The target is dihydrofolate reductase from Verrucomicrobiota.

Target sequence: MKAIVAIAENRIIGYRGGIPWKLPEDLRFFREITWGTTVIMGRKTYDSIGHPLPGRLNVVLTRKRFKAAGDGVLCFSDLKAAVRLCKQAEKKGGREVFVVGGACIYQALLPFCSEILITHVKGYDSLEGDTFFPPFEKEFSTKAFIRENRQMRIIRYLRGACQR

Starting nanobody (VHH), numbered sequentially along the chain: QVQLQESGGGLVQPGGSLRLSCIASGRTSSIFAMGWFRQVPGKERTFVSGILFGFRLTYYVNSVKGRFTISRDRAKNTVYLQMNSLKPEDTAVYYCAAKDRRDLGLYWGQGTQVTVSS

The two are predicted to dock like this:
Amino acid sequence: MKAIVAIAENRIIGYRGGIPWKLPEDLRFFREITWGTTVIMGRKTYDSIGHPLPGRLNVVLTRKRFKAAGDGVLCFSDLKAAVRLCKQAEKKGGREVFVVGGACIYQALLPFCSEILITHVKGYDSLEGDTFFPPFEKEFSTKAFIRENRQMRIIRYLRGACQR
Amino acid sequence: QVQLQESGGGLVQPGGSLRLSCIASGRTSSIFAMGWFRQVPGKERTFVSGILFGFRLTYYVNSVKGRFTISRDRAKNTVYLQMNSLKPEDTAVYYCAAKDRRDLGLYWGQGTQVTVSS
């Protein structure tokens, strides 16, 4: 299981239910990385996207009954059941699983992640935020560079050698 | 590496049918998903249909549900897109895509033109 996220300074991932940056190259990266995989998200994140992500199995964690029907959408109220599905998917063909937000879902599922794909957004050093990605640097101390442009830098974070 | 070769495009009348094929070659043992995207000039590629190998799950964009069927021939490393009841808005270059466990990105074919016109 992996997490994928775009963050600004101080691990900001949102403000008042939105994000102030527009990064077309990050959206293309996100699609290419997650296409053909399972994506896990909270109900608020799913509603914010407004539709199931095409070509992916959309797993939505919610305690409430969820009637947005569509191909490729599964709903779970039980975190353990969702994690079991993800482990089964990885075993049966290397079908990767990505945690795609929001903040509560990242917090709950980060302990199950082996790595984080982080887009570090440039130019938002004074941004006010109310939604944050969990602290990760202590446990995910090994870095691998992926790509960079004037607006962003993408880094793969893996658990350090002294972890598991 | 993985190489993808599309075939089966062409010119058809509205209401007609075409069957697209995509053959995967090279190091194919770790491919876990294949599918089809399409591109109209001046726009980005958009998802059409996909198949996930592990659970044999199939996906379709809403505009093609009930008209298009994706299938896989494991023995030939081939994925098909049967396109029925074709409409002028289905006119595009169709690209095969594959997802490999070893790589972060997608592999792409060179594309095949589908034209639906009277």

All structures and binding outcomes here are computed predictions, and none has been checked by experiment.

Step 1 introduces Gly35→Met in the binder's CDR1, where the glycine only grazes target Trp35. With this mutation, the predicted association seems to deteriorate, and the starting design remains the parent. The variant has no reliable binding pose. A plausible reason is that a long side chain cannot fit so close to the target's indole ring.

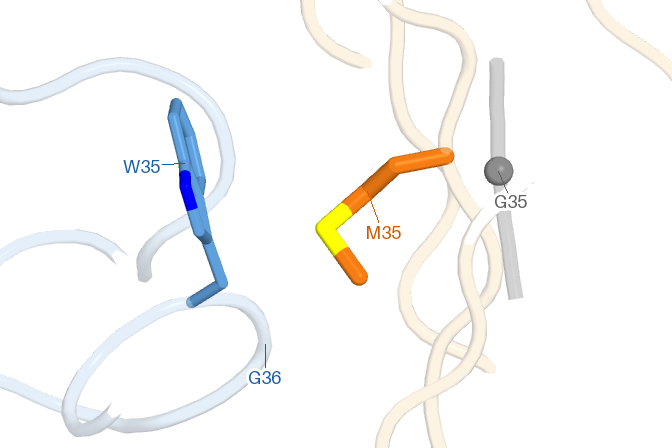
Binder Gly35→Met is shown near target Trp35 and Gly36, with the old side chain in gray, the new one in orange and target residues in blue. Throughout, dashed lines are the polar contacts of just the one model drawn; a bond that most other predictions lack is treated as absent in the text.

Step 2 combines Phe32→Tyr/Gly35→Asn/Phe55→Tyr. In the parent, Phe32 rests on target Gly36, Thr37 and Arg95, Gly35 lies at the edge of target Trp35, and Phe55 in CDR2 meets target Ala89 and Arg95. The combination hurts predicted binding and is dropped. The complex cannot be modelled with confidence. Filling the space at binder position 35 may again be responsible, but the three effects are not separated.

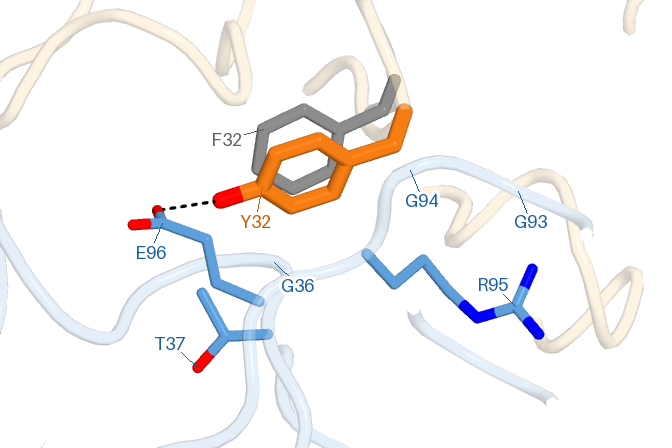
Binder Phe32→Tyr is shown with target Gly36, Thr37, Arg95 and Glu96.

Step 3 makes Lys99→Leu in CDR3. The lysine hydrogen-bonds to the backbone of target Glu32 and Ile33 and leans against target Trp35. The mutation amounts to a downgrade in predicted binding, and no dependable pose emerges. A leucine side chain cannot donate hydrogen bonds, so it probably leaves backbone carbonyls near the end of this target helix without a partner.

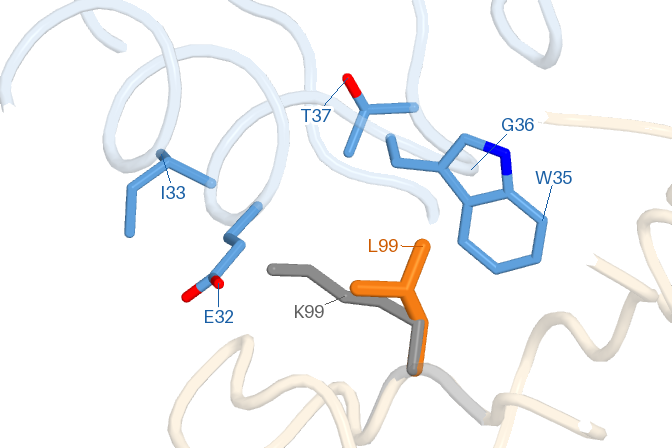
Binder Lys99→Leu is overlaid on the parent's pose beside target Glu32, Ile33 and Trp35.

Step 4 builds Leu106→Trp from the parent, replacing a CDR3 leucine that lies against target Glu32 and Trp35. This variant is predicted to be the weaker binder. Its placement on the target is uncertain, so no new contacts can be assigned. The site may suit a medium aliphatic side chain while lacking room for a rigid double ring.

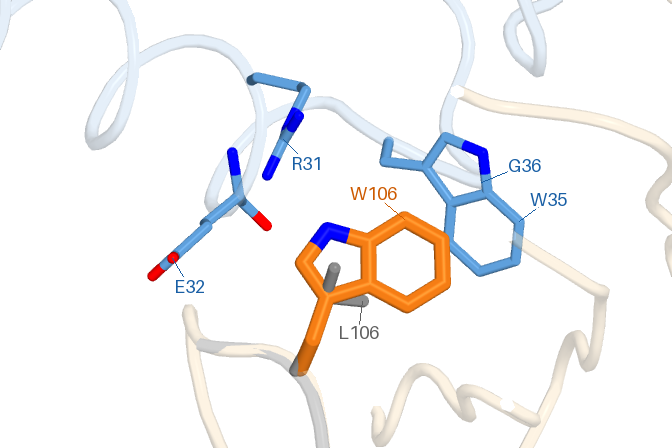
Binder Leu106→Trp is overlaid on the parent's pose beside target Arg31, Glu32 and Trp35.

Step 5 applies Leu57→Phe/Ala97→Tyr/Leu104→Phe. Binder Leu57 in CDR2 touches the target's own Leu57, while in CDR3 Ala97 brushes target Trp35 and Leu104 meets target Ile33. The binder bearing these mutations is expected to engage less tightly than the parent, and it has no well-defined pose. Three added aromatic rings may crowd the interface, although none can be singled out.

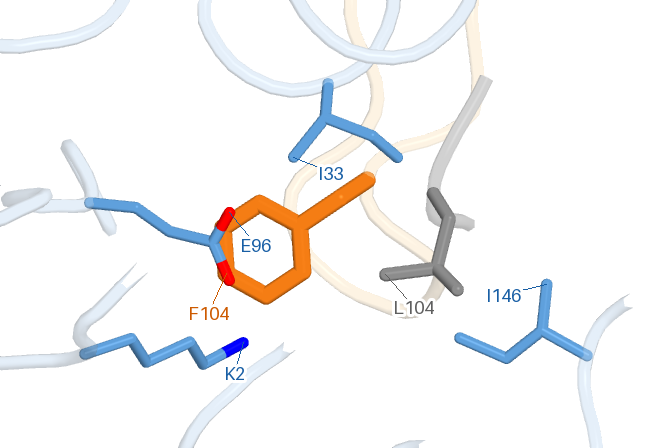
Binder Leu104→Phe is overlaid on the parent's pose among target Lys2, Ile33, Glu96 and Ile146.

Step 6 tests Tyr59→Phe/Lys99→Leu/Arg101→Asn. Binder Tyr59 covers target Gly55, Arg56, Leu57 and Gly72. All three original residues hydrogen-bond to the target backbone: Tyr59 at Leu57, Lys99 at Glu32 and Ile33, and Arg101 at Gly93. With these mutations, the modelled association seems to weaken, and the pose is unresolved. Lost backbone bonding is a likely cause. Lys99→Leu is already unfavorable alone, so little follows about the other two.

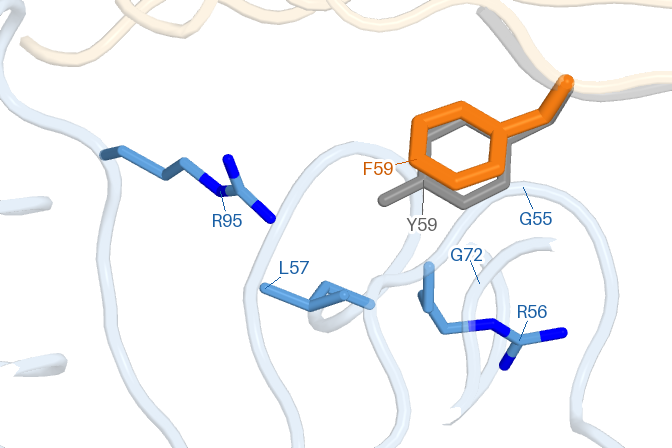
Binder Tyr59→Phe is overlaid on the parent's pose near target Gly55, Arg56, Leu57 and Gly72.

Step 7 takes Phe32→Tyr alone, adding a hydroxyl to the CDR1 ring that contacts target Gly36, Thr37 and Arg95. It greatly helps predicted binding, and the variant becomes the parent. Tyr32 sits against target Thr37, Gly94, Arg95 and Glu96 and forms a hydrogen bond to Glu96. The gain probably comes from keeping aromatic packing while offering a donor to a nearby acidic residue. This also suggests that the loss in step 2 involves the mutations that accompany it there.

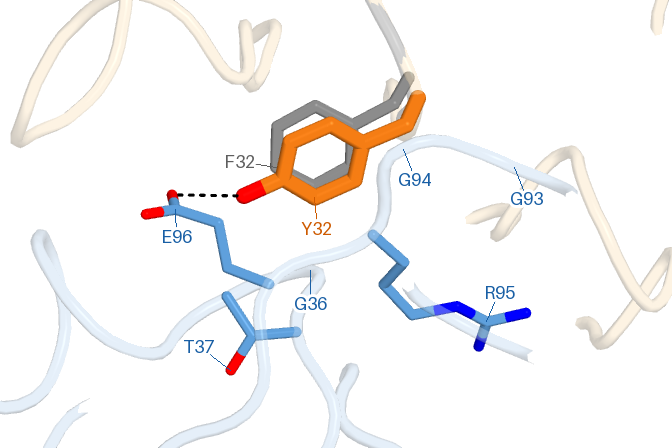
Binder Phe32→Tyr is shown with target Gly36, Thr37, Gly94, Arg95 and Glu96.

Step 8 makes Lys99→Arg, keeping the positive charge of a residue that bonds to the backbone of target Glu32 and Ile33. The mutation is a downgrade in computed binding and is set aside. Arg99 retains both bonds, adds one to the backbone of target Trp35 and presses on target Ile33. However, binder Tyr32 loses its hydrogen bond to target Glu96, which may outweigh the local gains.

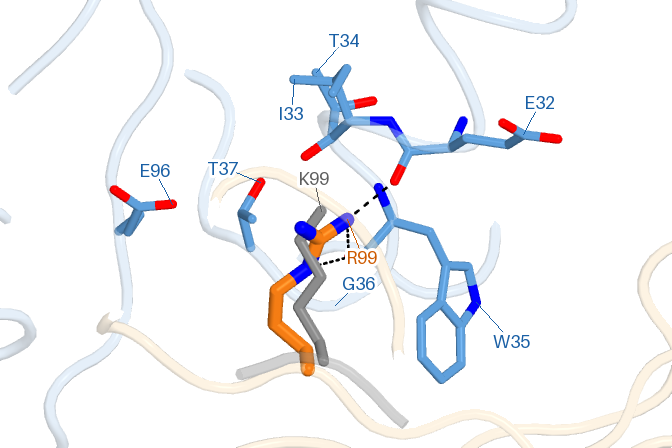
Binder Lys99→Arg is shown with target Glu32, Ile33, Trp35 and Glu96.

Step 9 derives Ala33→Thr from the parent, at a CDR1 position resting on target Gly36. The variant is modelled as the weaker binder and is not kept. Thr33 touches target Trp35 and Gly36 and hydrogen-bonds to the Gly36 backbone, while binder framework residue Phe37 loses contact with target Arg31. The branched side chain may shift how the binder sits, at a cost the new bond does not repay in this parent.

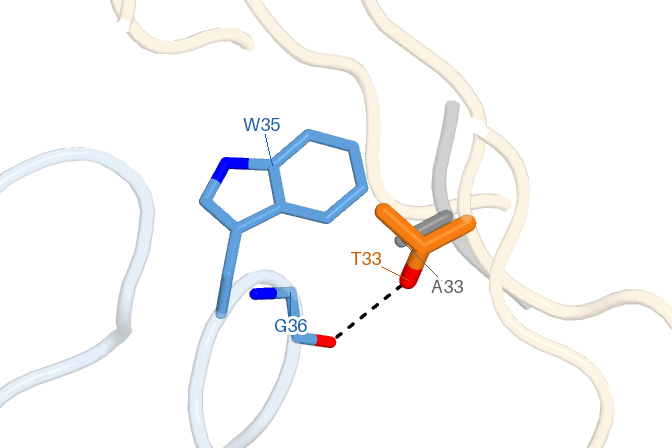
Binder Ala33→Thr is shown beside target Trp35 and Gly36.

Step 10 combines Phe55→Tyr/Gly105→Tyr/Leu106→Glu. In the parent, Phe55 contacts target Ala89 and Arg95, Gly105 skims target Glu32 and Ile33, and Leu106 lies on target Glu32 and Trp35. The resulting binder is predicted to engage far less tightly than the parent, with no trustworthy pose. A carboxylate beside target Glu32 could be repelled, and a ring in place of glycine could distort CDR3, but neither effect is isolated.

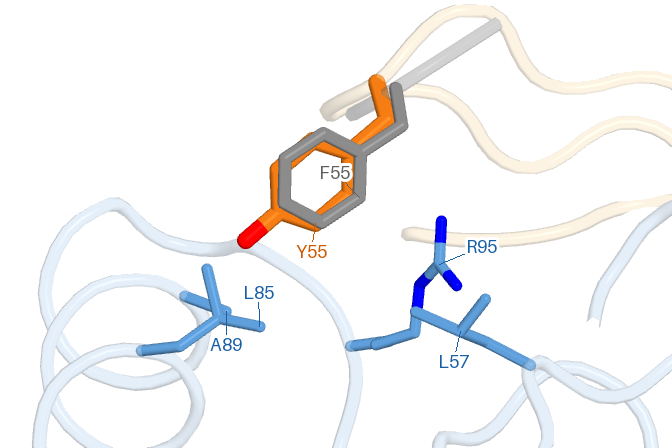
Binder Phe55→Tyr is shown with target Leu57, Leu85, Ala89 and Arg95.

Step 11 introduces Gly35→Leu at the binder glycine that lightly touches target Trp35. With this mutation, the predicted association seems to deteriorate sharply, and the binder cannot be placed reliably. Methionine and leucine are each unfavorable as single mutations here, which supports the inference that the target tryptophan needs the space glycine leaves open.

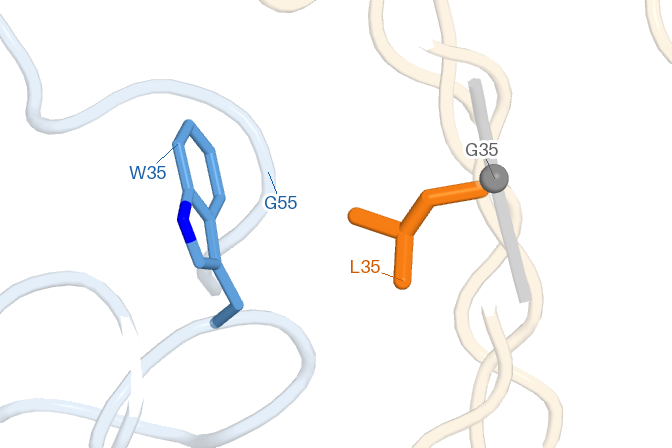
Binder Gly35→Leu is shown near target Trp35 and Gly55.

Step 12 turns to Tyr59→Asn/Arg101→Gln/Leu106→Asn. In this parent, Tyr59 lies across target Gly55, Arg56 and Gly72, Arg101 touches target Gly94, and Leu106 meets target Glu32 and Trp35. The set severely hurts predicted binding and yields no credible pose. Smaller amide side chains probably give up packing at several sites at once, although the share of each is unknown.

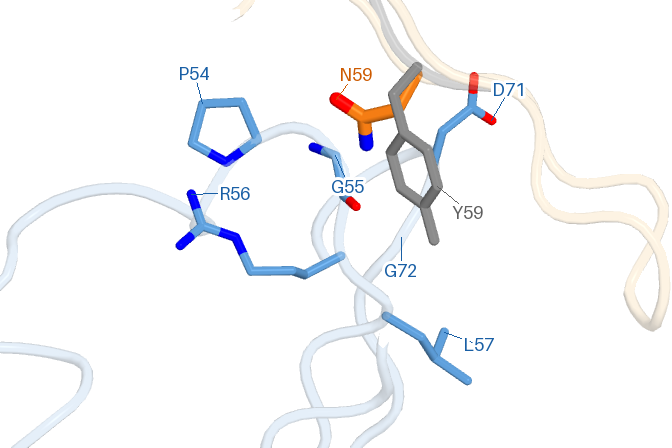
Binder Tyr59→Asn is shown with target Gly55, Arg56, Leu57 and Gly72.

Step 13 makes Asp103→Gly at a CDR3 residue with no persistent target contact. It counts as a downgrade in predicted binding, and the parent is retained. Gly103 makes only a glancing contact with target Glu96, which does not explain the result. Added loop flexibility is one possibility.

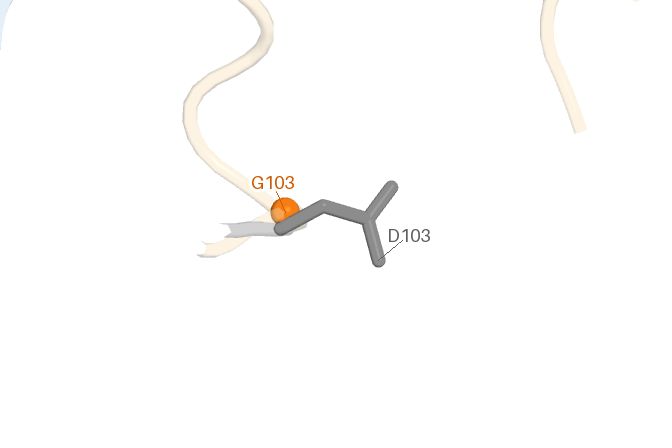
Binder Asp103→Gly is shown with no target residue close enough to be drawn.

Step 14 builds Ala33→Thr/Leu52→Glu/Lys99→Arg from the parent. Binder Ala33 touches target Gly36, Leu52 in CDR2 contacts target Gly36 and Arg95, and Lys99 bonds to the backbone of target Glu32 and Ile33. The variant is predicted to be the stronger binder, and all three mutations are carried forward.

Glu52 forms a salt bridge with target Arg95, while Thr33 and Arg99 make the backbone hydrogen bonds seen in their single variants. Elsewhere, binder Tyr59 gains a hydrogen bond to target Arg95, Phe55 reaches target Leu85, and Ala97 settles against target Trp35. Binder Phe37 and Arg45 lose their interactions with target Arg31, and Tyr59 leaves target Gly72. Because Thr33 and Arg99 are each unfavorable alone, the new charge pair is an attractive explanation. Glu52 is not tested alone, however, and the gain may depend on the combination.

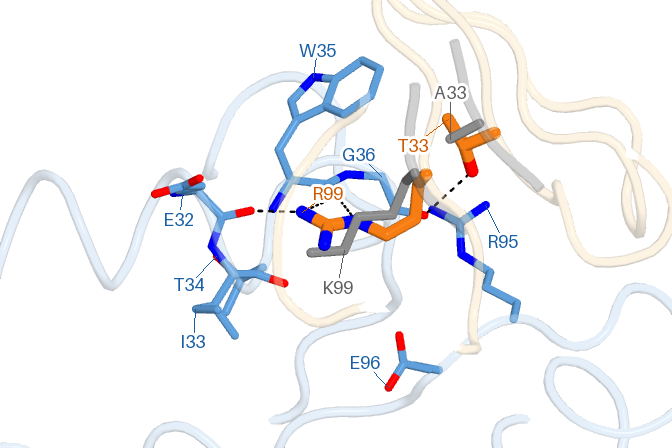
Binder Lys99→Arg and Ala33→Thr are shown with target Glu32, Ile33, Trp35, Gly36 and Arg95.

Step 15 applies Tyr32→Phe/Tyr59→His/Leu104→Phe. In the parent, Tyr32 hydrogen-bonds to target Glu96, Tyr59 bonds to target Arg95 and the backbone of target Leu57, and Leu104 now rests on target Leu117. The binder bearing this set is expected to engage far less tightly than the parent, and its pose is undetermined. Removing the Tyr32 hydroxyl reverses step 7 and probably contributes, though the other mutations may add to the loss.

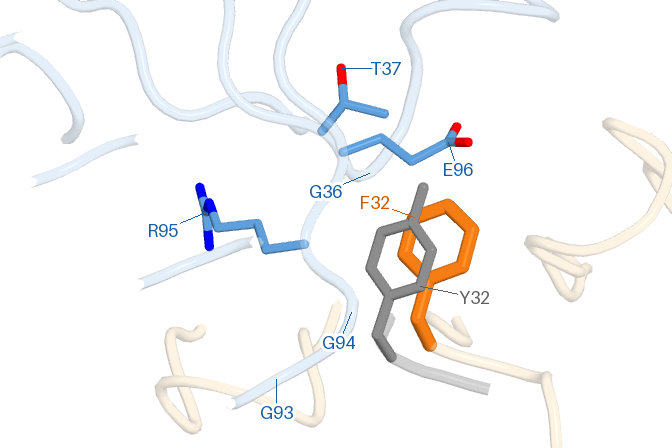
Binder Tyr32→Phe is shown with target Thr37, Gly94, Arg95 and Glu96.

Step 16 tests Tyr32→Phe/Glu52→Leu/Phe55→Tyr. Binder Tyr32 and Glu52 pair with target Glu96 and Arg95, respectively, and Phe55 lies along target Leu85, Gln88 and Ala89. With these mutations, the computed association seems to deteriorate greatly, leaving no convincing pose. Losing two polar links to the same target loop is a likely cause, but the effect of Tyr55 cannot be separated from it.

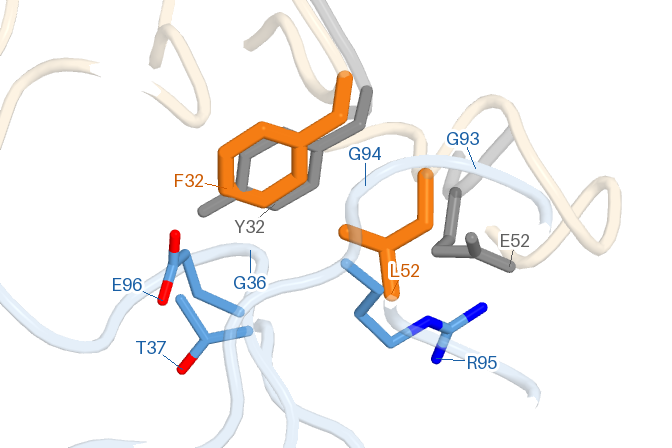
Binder Tyr32→Phe and Glu52→Leu are shown with target Gly36, Thr37, Arg95 and Glu96.

Step 17 examines Phe55→Trp, enlarging the CDR2 ring that contacts the helical target residues Leu85, Gln88 and Ala89. The mutation helps predicted binding and is kept. Trp55 preserves those contacts and extends to target Lys92. The broader indole probably covers more of the helix face, where the aliphatic parts of glutamine and lysine can also provide packing surface.

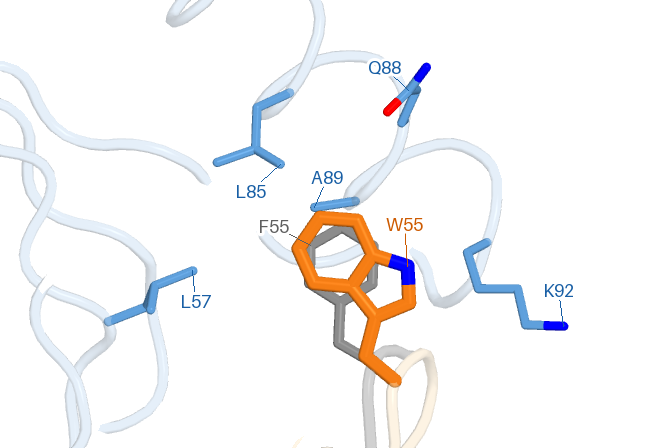
Binder Phe55→Trp is shown with target Leu85, Gln88, Ala89 and Lys92.

The best design overall carries Phe32→Tyr/Ala33→Thr/Leu52→Glu/Phe55→Trp/Lys99→Arg. Its predicted binding is far better than that of the starting nanobody, and its interface is modelled with confidence.

Final sequence: QVQLQESGGGLVQPGGSLRLSCIASGRTSSIYTMGWFRQVPGKERTFVSGIEFGWRLTYYVNSVKGRFTISRDRAKNTVYLQMNSLKPEDTAVYYCAARDRRDLGLYWGQGTQVTVSS

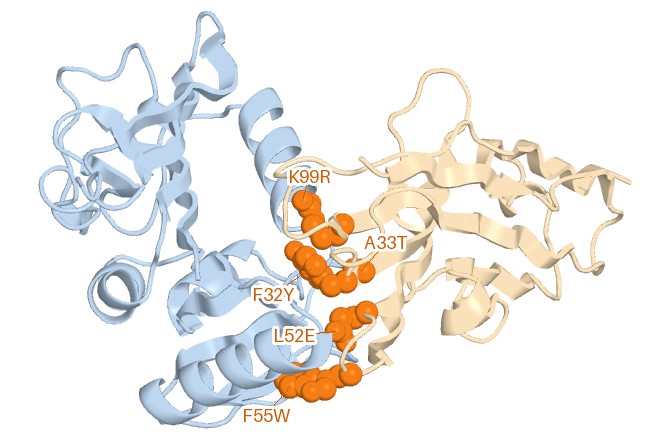
The whole final complex is shown with the target in pale blue, the binder in pale orange and the side chains that differ from the start as orange spheres.

The predictions favor a binder that gives polar partners to the target loop at Gly94, Arg95 and Glu96. The clearest case is tyrosine at binder position 32, which both packs and hydrogen-bonds there. Glutamate at 52, opposite target Arg95, is favored together with threonine at 33 and arginine at 99, which bond to the target backbone between Glu32 and Gly36. Binder Tyr59 and Arg101 supply further hydrogen bonds. At position 55, a broad aromatic side chain suits the target helix from Leu85 to Lys92.

Around target Trp35, the favored design keeps a hydrophobic cradle of binder Phe37, Phe47, Ala97 and Leu106, with glycine at 35 leaving room for the ring. Binder framework residue Glu44 pairs with target Arg28 and Arg31. The predictions argue against added bulk at binder positions 35 and 106, leucine at 99, glycine at 103, and combinations that strip away several polar or packing contacts. They also favor judging a new hydrogen bond against the whole interface, since Thr33 and Arg99 each add one yet weaken predicted binding when introduced alone.